A binder for this face of CyaY, an iron-sulfur cluster assembly protein from Burkholderiaceae, has to cover an exposed β-sheet of mixed chemistry. The target's hydrophobic V36, I48 and W59 lie among the charged E38 and K46 and the polar N50 and Q52. Burying nonpolar surface is generally favorable, but any polar group buried along with it needs a partner to replace the water it loses.

The target sequence: MTETEFLQQVKVLFDAIGEHIEAKEADLDVLAHGAVLEIENDDGQKVIVNQQASMNEVWLASREGGYHFKFADGTWVNTRDGADFWVYLERALALLTA

The starting design, an 86-residue minibinder: GREVSLSVEVRARVENEEEARRVAREAAREAVRRELGISEDEDLEAEVERLVRLGDNIVVFVNVTYPRGGRRIRLRLPINVMLRLQ

Computed backbone of the complex, before any changes:
């Protein structure tokens, strides 16, 4: 996967996250700063999604922990257990909305 | 500017935010030096942009500046350093 292809898929992912949060109509704010996307609730609790272009990975950080994902066969999958990025994101977001 | 995108997970335990900033600056400098092959004779400057607390985890965003021939070159993206509060 080239760096250009990686960055394109990260843009697709970040756009999808923003649309997902908007569609939930939850009380969450999304802020994008180039390589970093942050999701925050009214209490200031956050989830961070960041790109790591040198490794072609996306990093997800929350109060639960830090997890790394690679793009394979059209999806972002956890580098350790192969689980879908969206499973991890929803789990992290549940901690912000509970 | 120079495009480098790094995230550094350091499994260090820190007692407070001041210690987190210090450890993160050192970790960010070391990571950039290793990634770019920068001579130890050249100083790297690191400044904490901001710190985010995620429960017991801390993410520190560190801007690293590489001096070259009297000109400072800032990496376009901050280094993300993850630490854990004690």
């Amino acid at each position: 996967m080239t760096e250009t292809e990686f960055l394109q898929q990260v843009k697709v992912l970040f756009d999808a996250i923003g649309e997902h949060i908007e569609a939930k109509e939850a009380d969450l704010d999304v802020l994008a700063h180039g390589a970093v996307l942050e999701i925050e609730n009214d209490d200031g609790q956050k989830v961070i999604v960041n790109q790591q272009a040198s490794m072609n990975e996306v990093w997800l950080a929350s109060r639960e922990g830090g997890y790394h994902f690679k793009f394979a066969d059209g999806t972002w999958v956890n580098t350790r257990d192969g689980a879908d990025f969206w499973v991890y994101l929803e789990r992290a977001l549940a901690l912000l909305t509970a | 500017g120079r495009e480098v995108s790094l995230s550094v997970e350091v499994r260090a335990r820190v007692e407070n935010e001041e210690e987190a900033r210090r450890v993160a600056r050192e970790a960010a400098r070391e990571a950039v030096r290793r990634e770019l092959g920068i001579s130890e004779d050249e100083d790297l400057e690191a400044e904490v942009e901001r710190l985010v607390r995620l429960g017991d985890n801390i993410v520190v965003f560190v801007n690293v500046t590489y001096p070259r021939g009297g000109r400072r070159i800032r990496l376009r993206l901050p280094i993300n350093v993850m630490l854990r509060l004690q």

Every structure and outcome here was computed, and no binding was measured. Each mutant carried one swap in the binder and was compared with the template, the best design up to that point.

## Phenylalanine 61 to isoleucine

F61I ranked worse than the starting template. From the binder's third strand, F61 had packed against target V36 and I48, whereas the mutant could not be placed with confidence. Isoleucine is also hydrophobic, but it probably lacked the ring's reach and breadth.

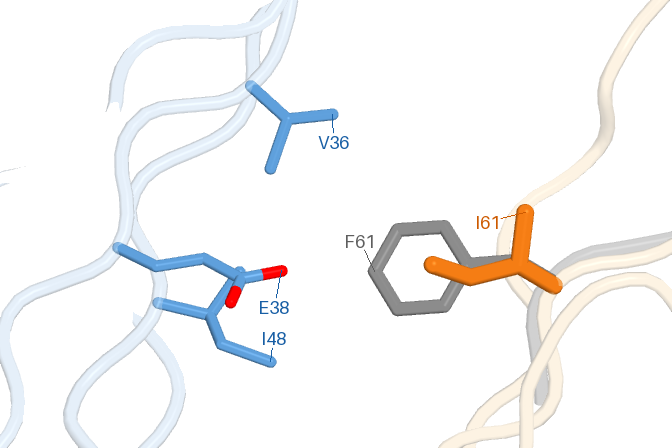
F61I overlaid on the earlier pose near target V36, E38 and I48, with the old side chain gray, the new one orange and target residues blue. These views use one predicted model apiece and draw its polar contacts as dashes; a bond that most other predictions lack is treated as absent in the text.

## Glycine 55 to valine

G55V came out far behind in the prediction, with no reliable pose. This loop glycine had only grazed target R63, so lost contacts explain little. The loop may need a backbone shape that glycine adopts easily and β-branched valine resists.

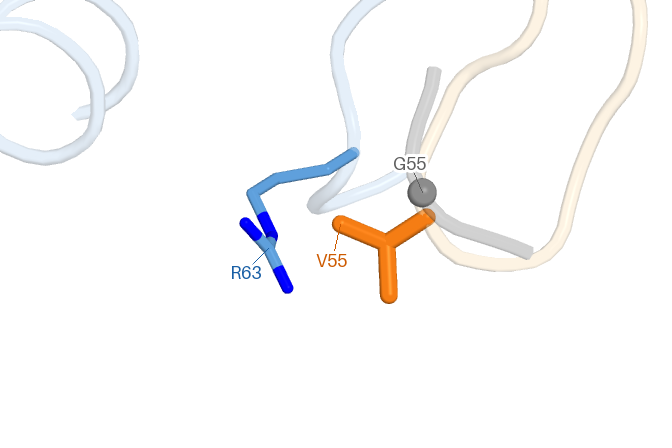
G55V overlaid on the earlier pose beside target R63.

## Asparagine 80 to tryptophan

N80W was a poorer predicted binder. N80, on the fifth strand, had rested against target W59, and the tryptophan kept that contact while reaching target A61. However, binder V59 and M82 both came off target W59, and binder S7 stopped packing against target Q52. The bulky ring seems to have displaced its neighbors.

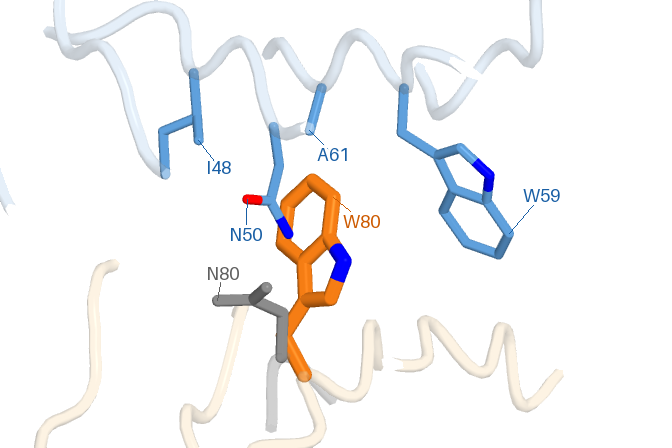
N80W with target I48, N50, W59 and A61.

## Leucine 77 to valine

L77V was predicted to be tolerated, ranking about level with the template. Neither side chain at this loop position touched the target consistently. Binder N80 gained a hydrogen bond to target N50 without evident benefit, and the swap was not kept.

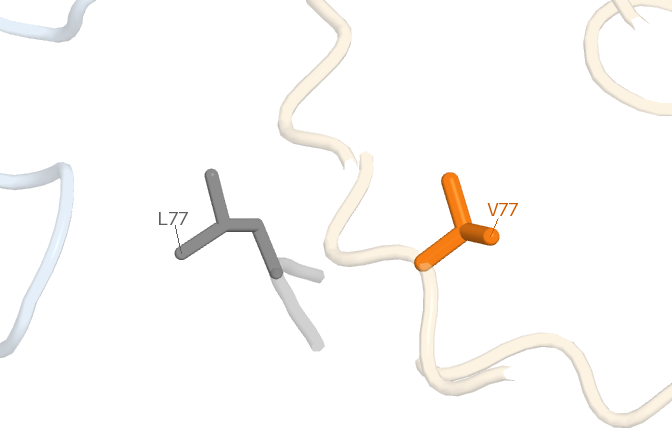
L77V, with the old binder laid onto the new pose and no target residue close enough to draw.

## Leucine 54 to aspartate

L54D was expected to reduce affinity sharply. On the second strand, L54 had nestled against target K46, I48, A61 and S62, and with aspartate the docking became uncertain. A nearby lysine might look inviting for an acid, but the likely effect was to put a water-loving charge where a hydrocarbon had been sheltered.

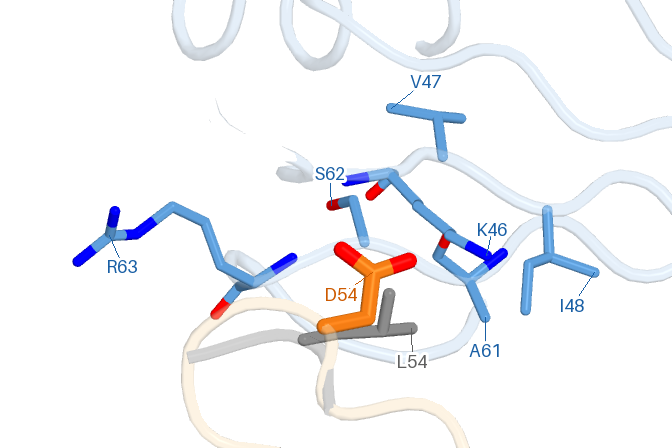
L54D overlaid on the earlier pose, with target K46, I48, A61 and S62 among the residues drawn.

## Valine 52 to histidine

V52H ranked far worse and yielded no trustworthy pose. V52, also on the second strand, had packed against target K46 and I48. A larger, polar ring was presumably a bad match for a spot that suited a compact hydrophobe.

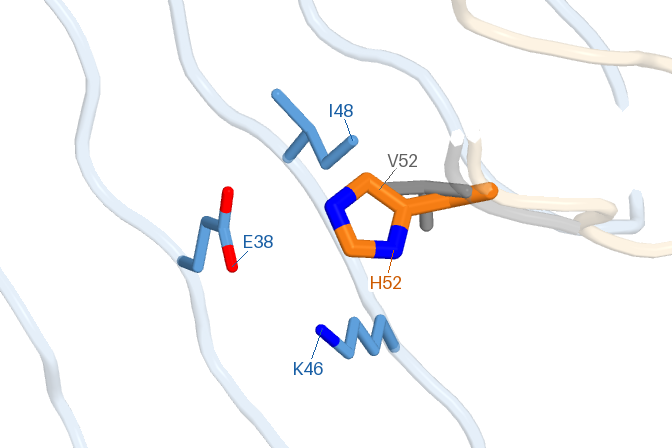
V52H overlaid on the earlier pose near target E38, K46 and I48.

## Arginine 50 to histidine

R50H fell behind in the prediction. R50, on the second strand, had formed a salt bridge with target E38 despite the like charge of target K46 nearby. Histidine instead hydrogen-bonded to E38 and leaned on target H33, probably a weaker arrangement. Binder S7 also traded its bond to target N50 for one to H68, and binder N57 lost its bond to the target's S62 backbone.

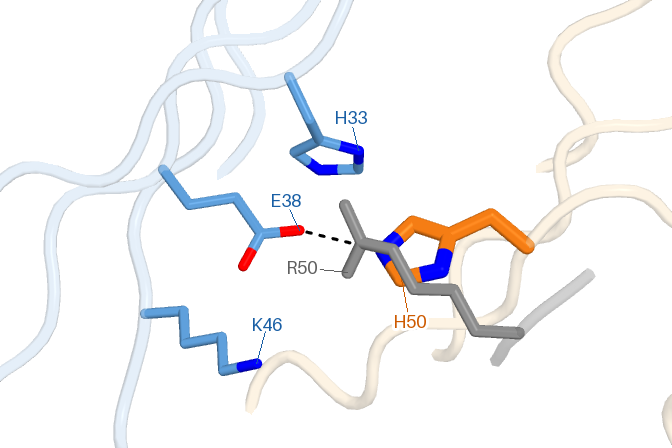
R50H with target H33, E38 and K46.

## Leucine 54 to glutamate

L54E was predicted to be severely damaging. As with aspartate, the leucine's packing against target K46, I48, A61 and S62 gave way to an unreliable pose. The extra methylene did not help, suggesting that aspartate's short reach had not been the main problem.

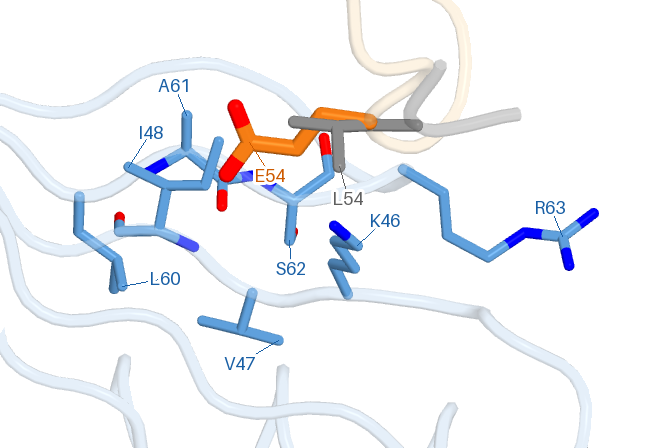
L54E overlaid on the earlier pose, with target K46, I48, A61 and S62 among the residues drawn.

## Serine 7 to glutamine

S7Q ranked worse. On the first strand, S7 had hydrogen-bonded to target N50, made a backbone hydrogen bond with target Q52, and packed against Q52 and W59. Glutamine merely brushed target A35 and the stretch from N50 to S54. It was probably too long to make the same close-range bonds.

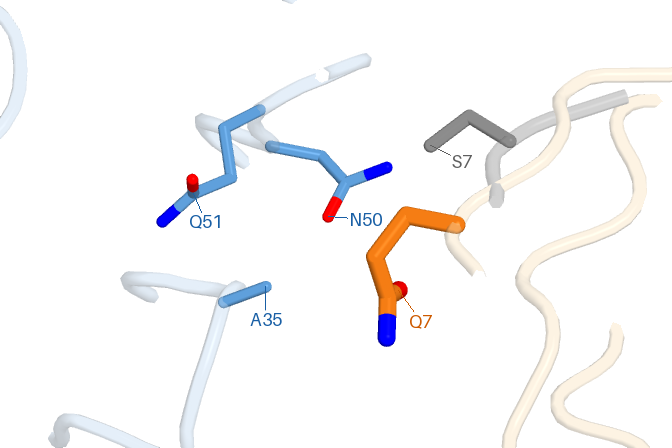
S7Q near target A35, N50 and Q51, with the old binder laid onto the new pose.

## Arginine 11 to proline

R11P came out ahead in the prediction and became the template. Neither residue at this loop position made lasting contact with the target. Elsewhere, binder S7 gained a hydrogen bond to target Q52 and binder E9 packed against target G66, while binder V52 slipped off target K46. Proline restricts the backbone and may have steadied the neighboring first strand, though the contacts do not establish this.

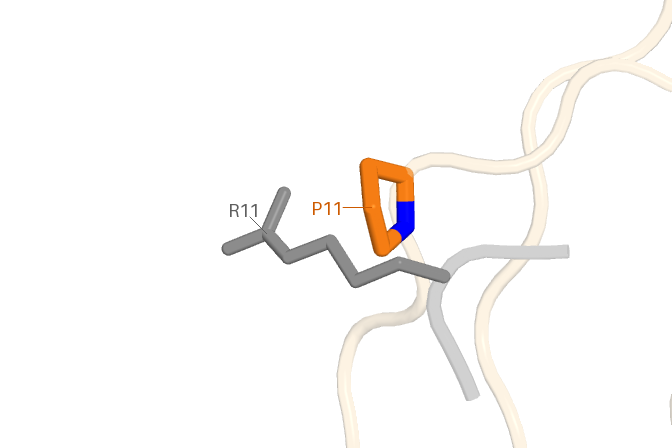
R11P, with no target residue close enough to draw.

## Leucine 54 to glutamine

L54Q was a much poorer predicted binder than the new template. The leucine's contacts with target K46, I48, A61 and S62 again gave way to uncertain docking. Glutamine is neutral, so negative charge alone could not explain the results here. All three replacements pointed to a need for nonpolar packing.

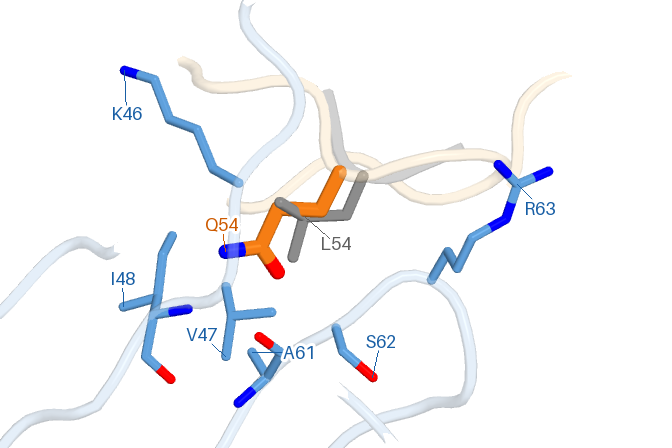
L54Q overlaid on the earlier pose, with target K46, I48, A61 and S62 among the residues drawn.

## Arginine 50 to lysine

R50K was expected to reduce affinity. Lysine kept both the salt bridge to target E38 and the proximity to target K46. Binder V52 regained its contact with K46, while binder S7 lost its new bond to target Q52. These shifts give no clear explanation, but arginine's broad, forked tip may hold glutamate better than lysine or histidine can.

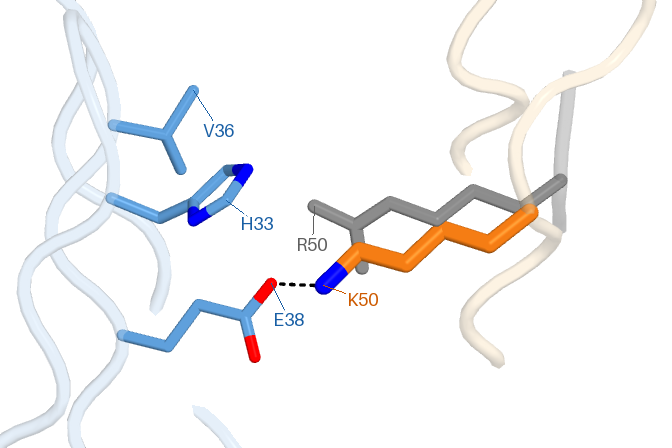
R50K with target H33, V36 and E38.

## Valine 52 to phenylalanine

V52F ranked worse. In this template the valine packed only against target I48, and the ring added target E38 and K46. Meanwhile, binder S7 lost its backbone bond with target Q52, and binder E9 lost both a hydrogen bond to target W59 and its packing on G66. Together with histidine, this suggested that a ring here is too large for the rest of the interface to sit properly.

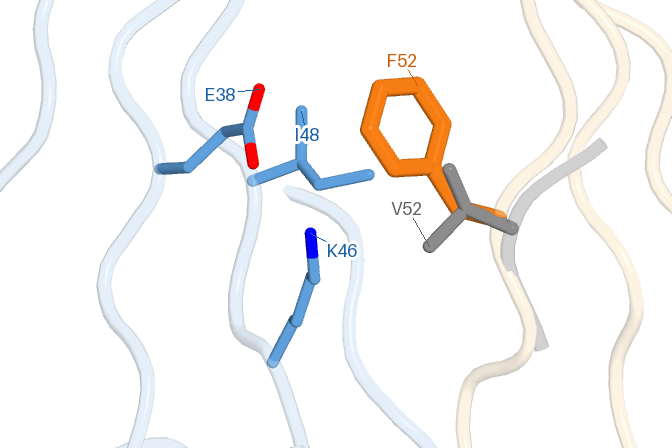
V52F with target E38, K46 and I48.

## Valine 4 to leucine

V4L was predicted to be advantageous and joined R11P in the template. The valine, in the N-terminal loop, had packed against target N50, yet leucine only skimmed target S54. Around it, binder R2 settled against target E3, and binder S5 and the L6 backbone formed hydrogen bonds with target Q52, although binder V59 left target I48. The benefit probably came from repositioning the N-terminal segment.

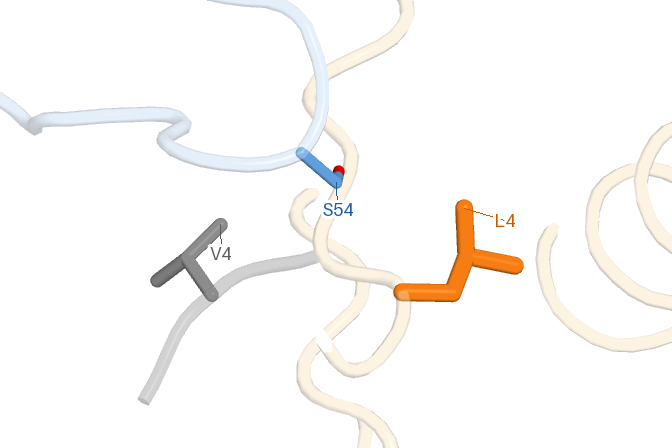
V4L beside target S54, with the old binder laid onto the new pose.

## Asparagine 80 to leucine

N80L was expected to enhance affinity and was carried forward. Asparagine had packed only against target W59, while leucine also reached V36 and N50. The nearby hydrogen bonds rearranged: binder S5 and L6 let go of target Q52, S5 moved from target S54 to the backbone of Q51 and A53, and binder S7 bonded to target N50. A medium-sized hydrophobe apparently filled this space without the crowding inferred for tryptophan.

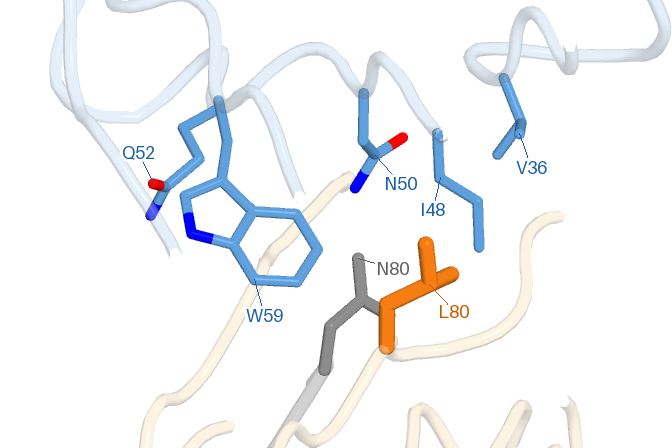
N80L with target V36, I48, N50, Q52 and W59.

## Serine 5 to leucine

S5L ranked far worse than the updated template. In the N-terminal loop, S5 had hydrogen-bonded to the target's Q51 backbone and paired main chain to main chain with A53. Leucine replaced these bonds with packing against target A35, V36 and N50. Binder V52 also came off target K46 and I48, and binder F61 off target V36, suggesting that the small serine had helped align the whole interface.

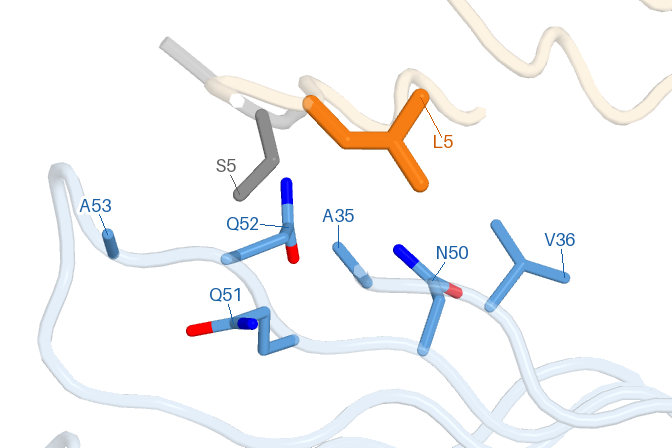
S5L with target A35, V36 and N50 through A53.

## Asparagine 57 to leucine

N57L finished far behind in the prediction. From the third strand, N57 had hydrogen-bonded to the backbone of target S62 and R63. Leucine, similar in size but lacking an amide, simply rested on target G65. Binder E9 also lost target W59 and G66, and binder E35 left target S54. The asparagine probably anchored this edge of the site.

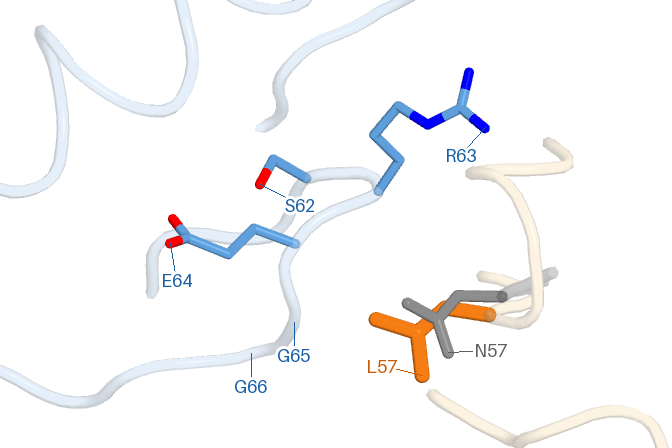
N57L with target S62, R63, E64, G65 and G66.

## Phenylalanine 61 to valine

F61V was predicted to be highly damaging. Phenylalanine had covered target V36 and I48, but valine kept no consistent contact with the target. Among other shifts, binder S5 lost its backbone pairing with target A53, and binder M82 left target A61. As with isoleucine, a smaller branched side chain seemed unable to span the gap.

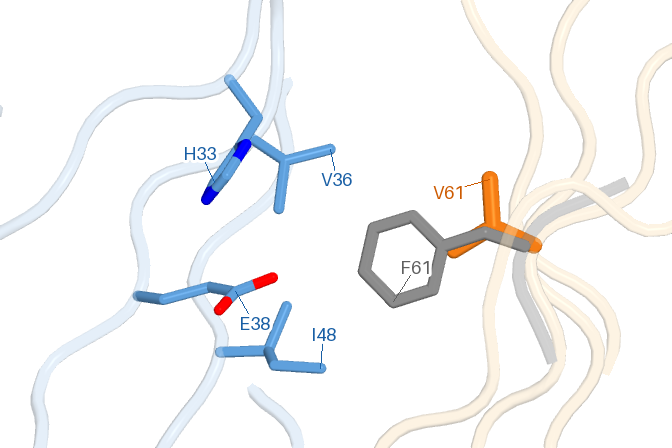
F61V with target H33, V36, E38 and I48.

## What the target asks of a binder

The best design combined V4L, R11P and N80L. It ranked far better than the start, and its interface was predicted with confidence.

Its sequence: GRELSLSVEVPARVENEEEARRVAREAAREAVRRELGISEDEDLEAEVERLVRLGDNIVVFVNVTYPRGGRRIRLRLPILVMLRLQ

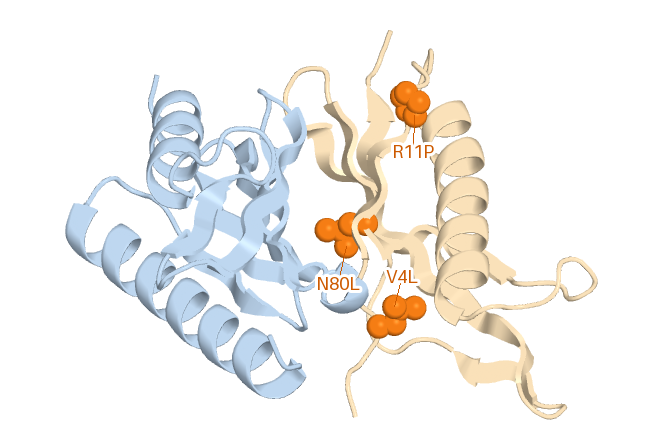
The final complex, with the target pale blue, the binder pale orange and side chains that differ from the start as orange spheres.

The predictions favored a hydrophobic center with carefully sized side chains. On the binder, that meant an aromatic F61 over target V36 and I48, a compact V52 against target K46 and I48, a nonpolar L54 beside target A61 and S62, and a medium-sized L80 across target V36, N50 and W59. Binder V59 and M82 added packing on target W59 but were never varied.

Around that center, the predictions favored specific polar partners: small serines at binder positions 5 and 7 for the target's N50 to A53 stretch, N57 for the backbone of target S62 and R63, and arginine at position 50 for target E38. In the binder's loops, they favored keeping G55 and adopting L4 and P11, whose effects appeared indirect.

They argued against polar or acidic residues at binder position 54, rings at 52, tryptophan at 80, smaller side chains at 61, a longer one at 7, and leucine in place of the hydrogen-bonding S5 or N57. Extra contact at one position tended to pay off in the predictions only when the rest of the interface stayed seated.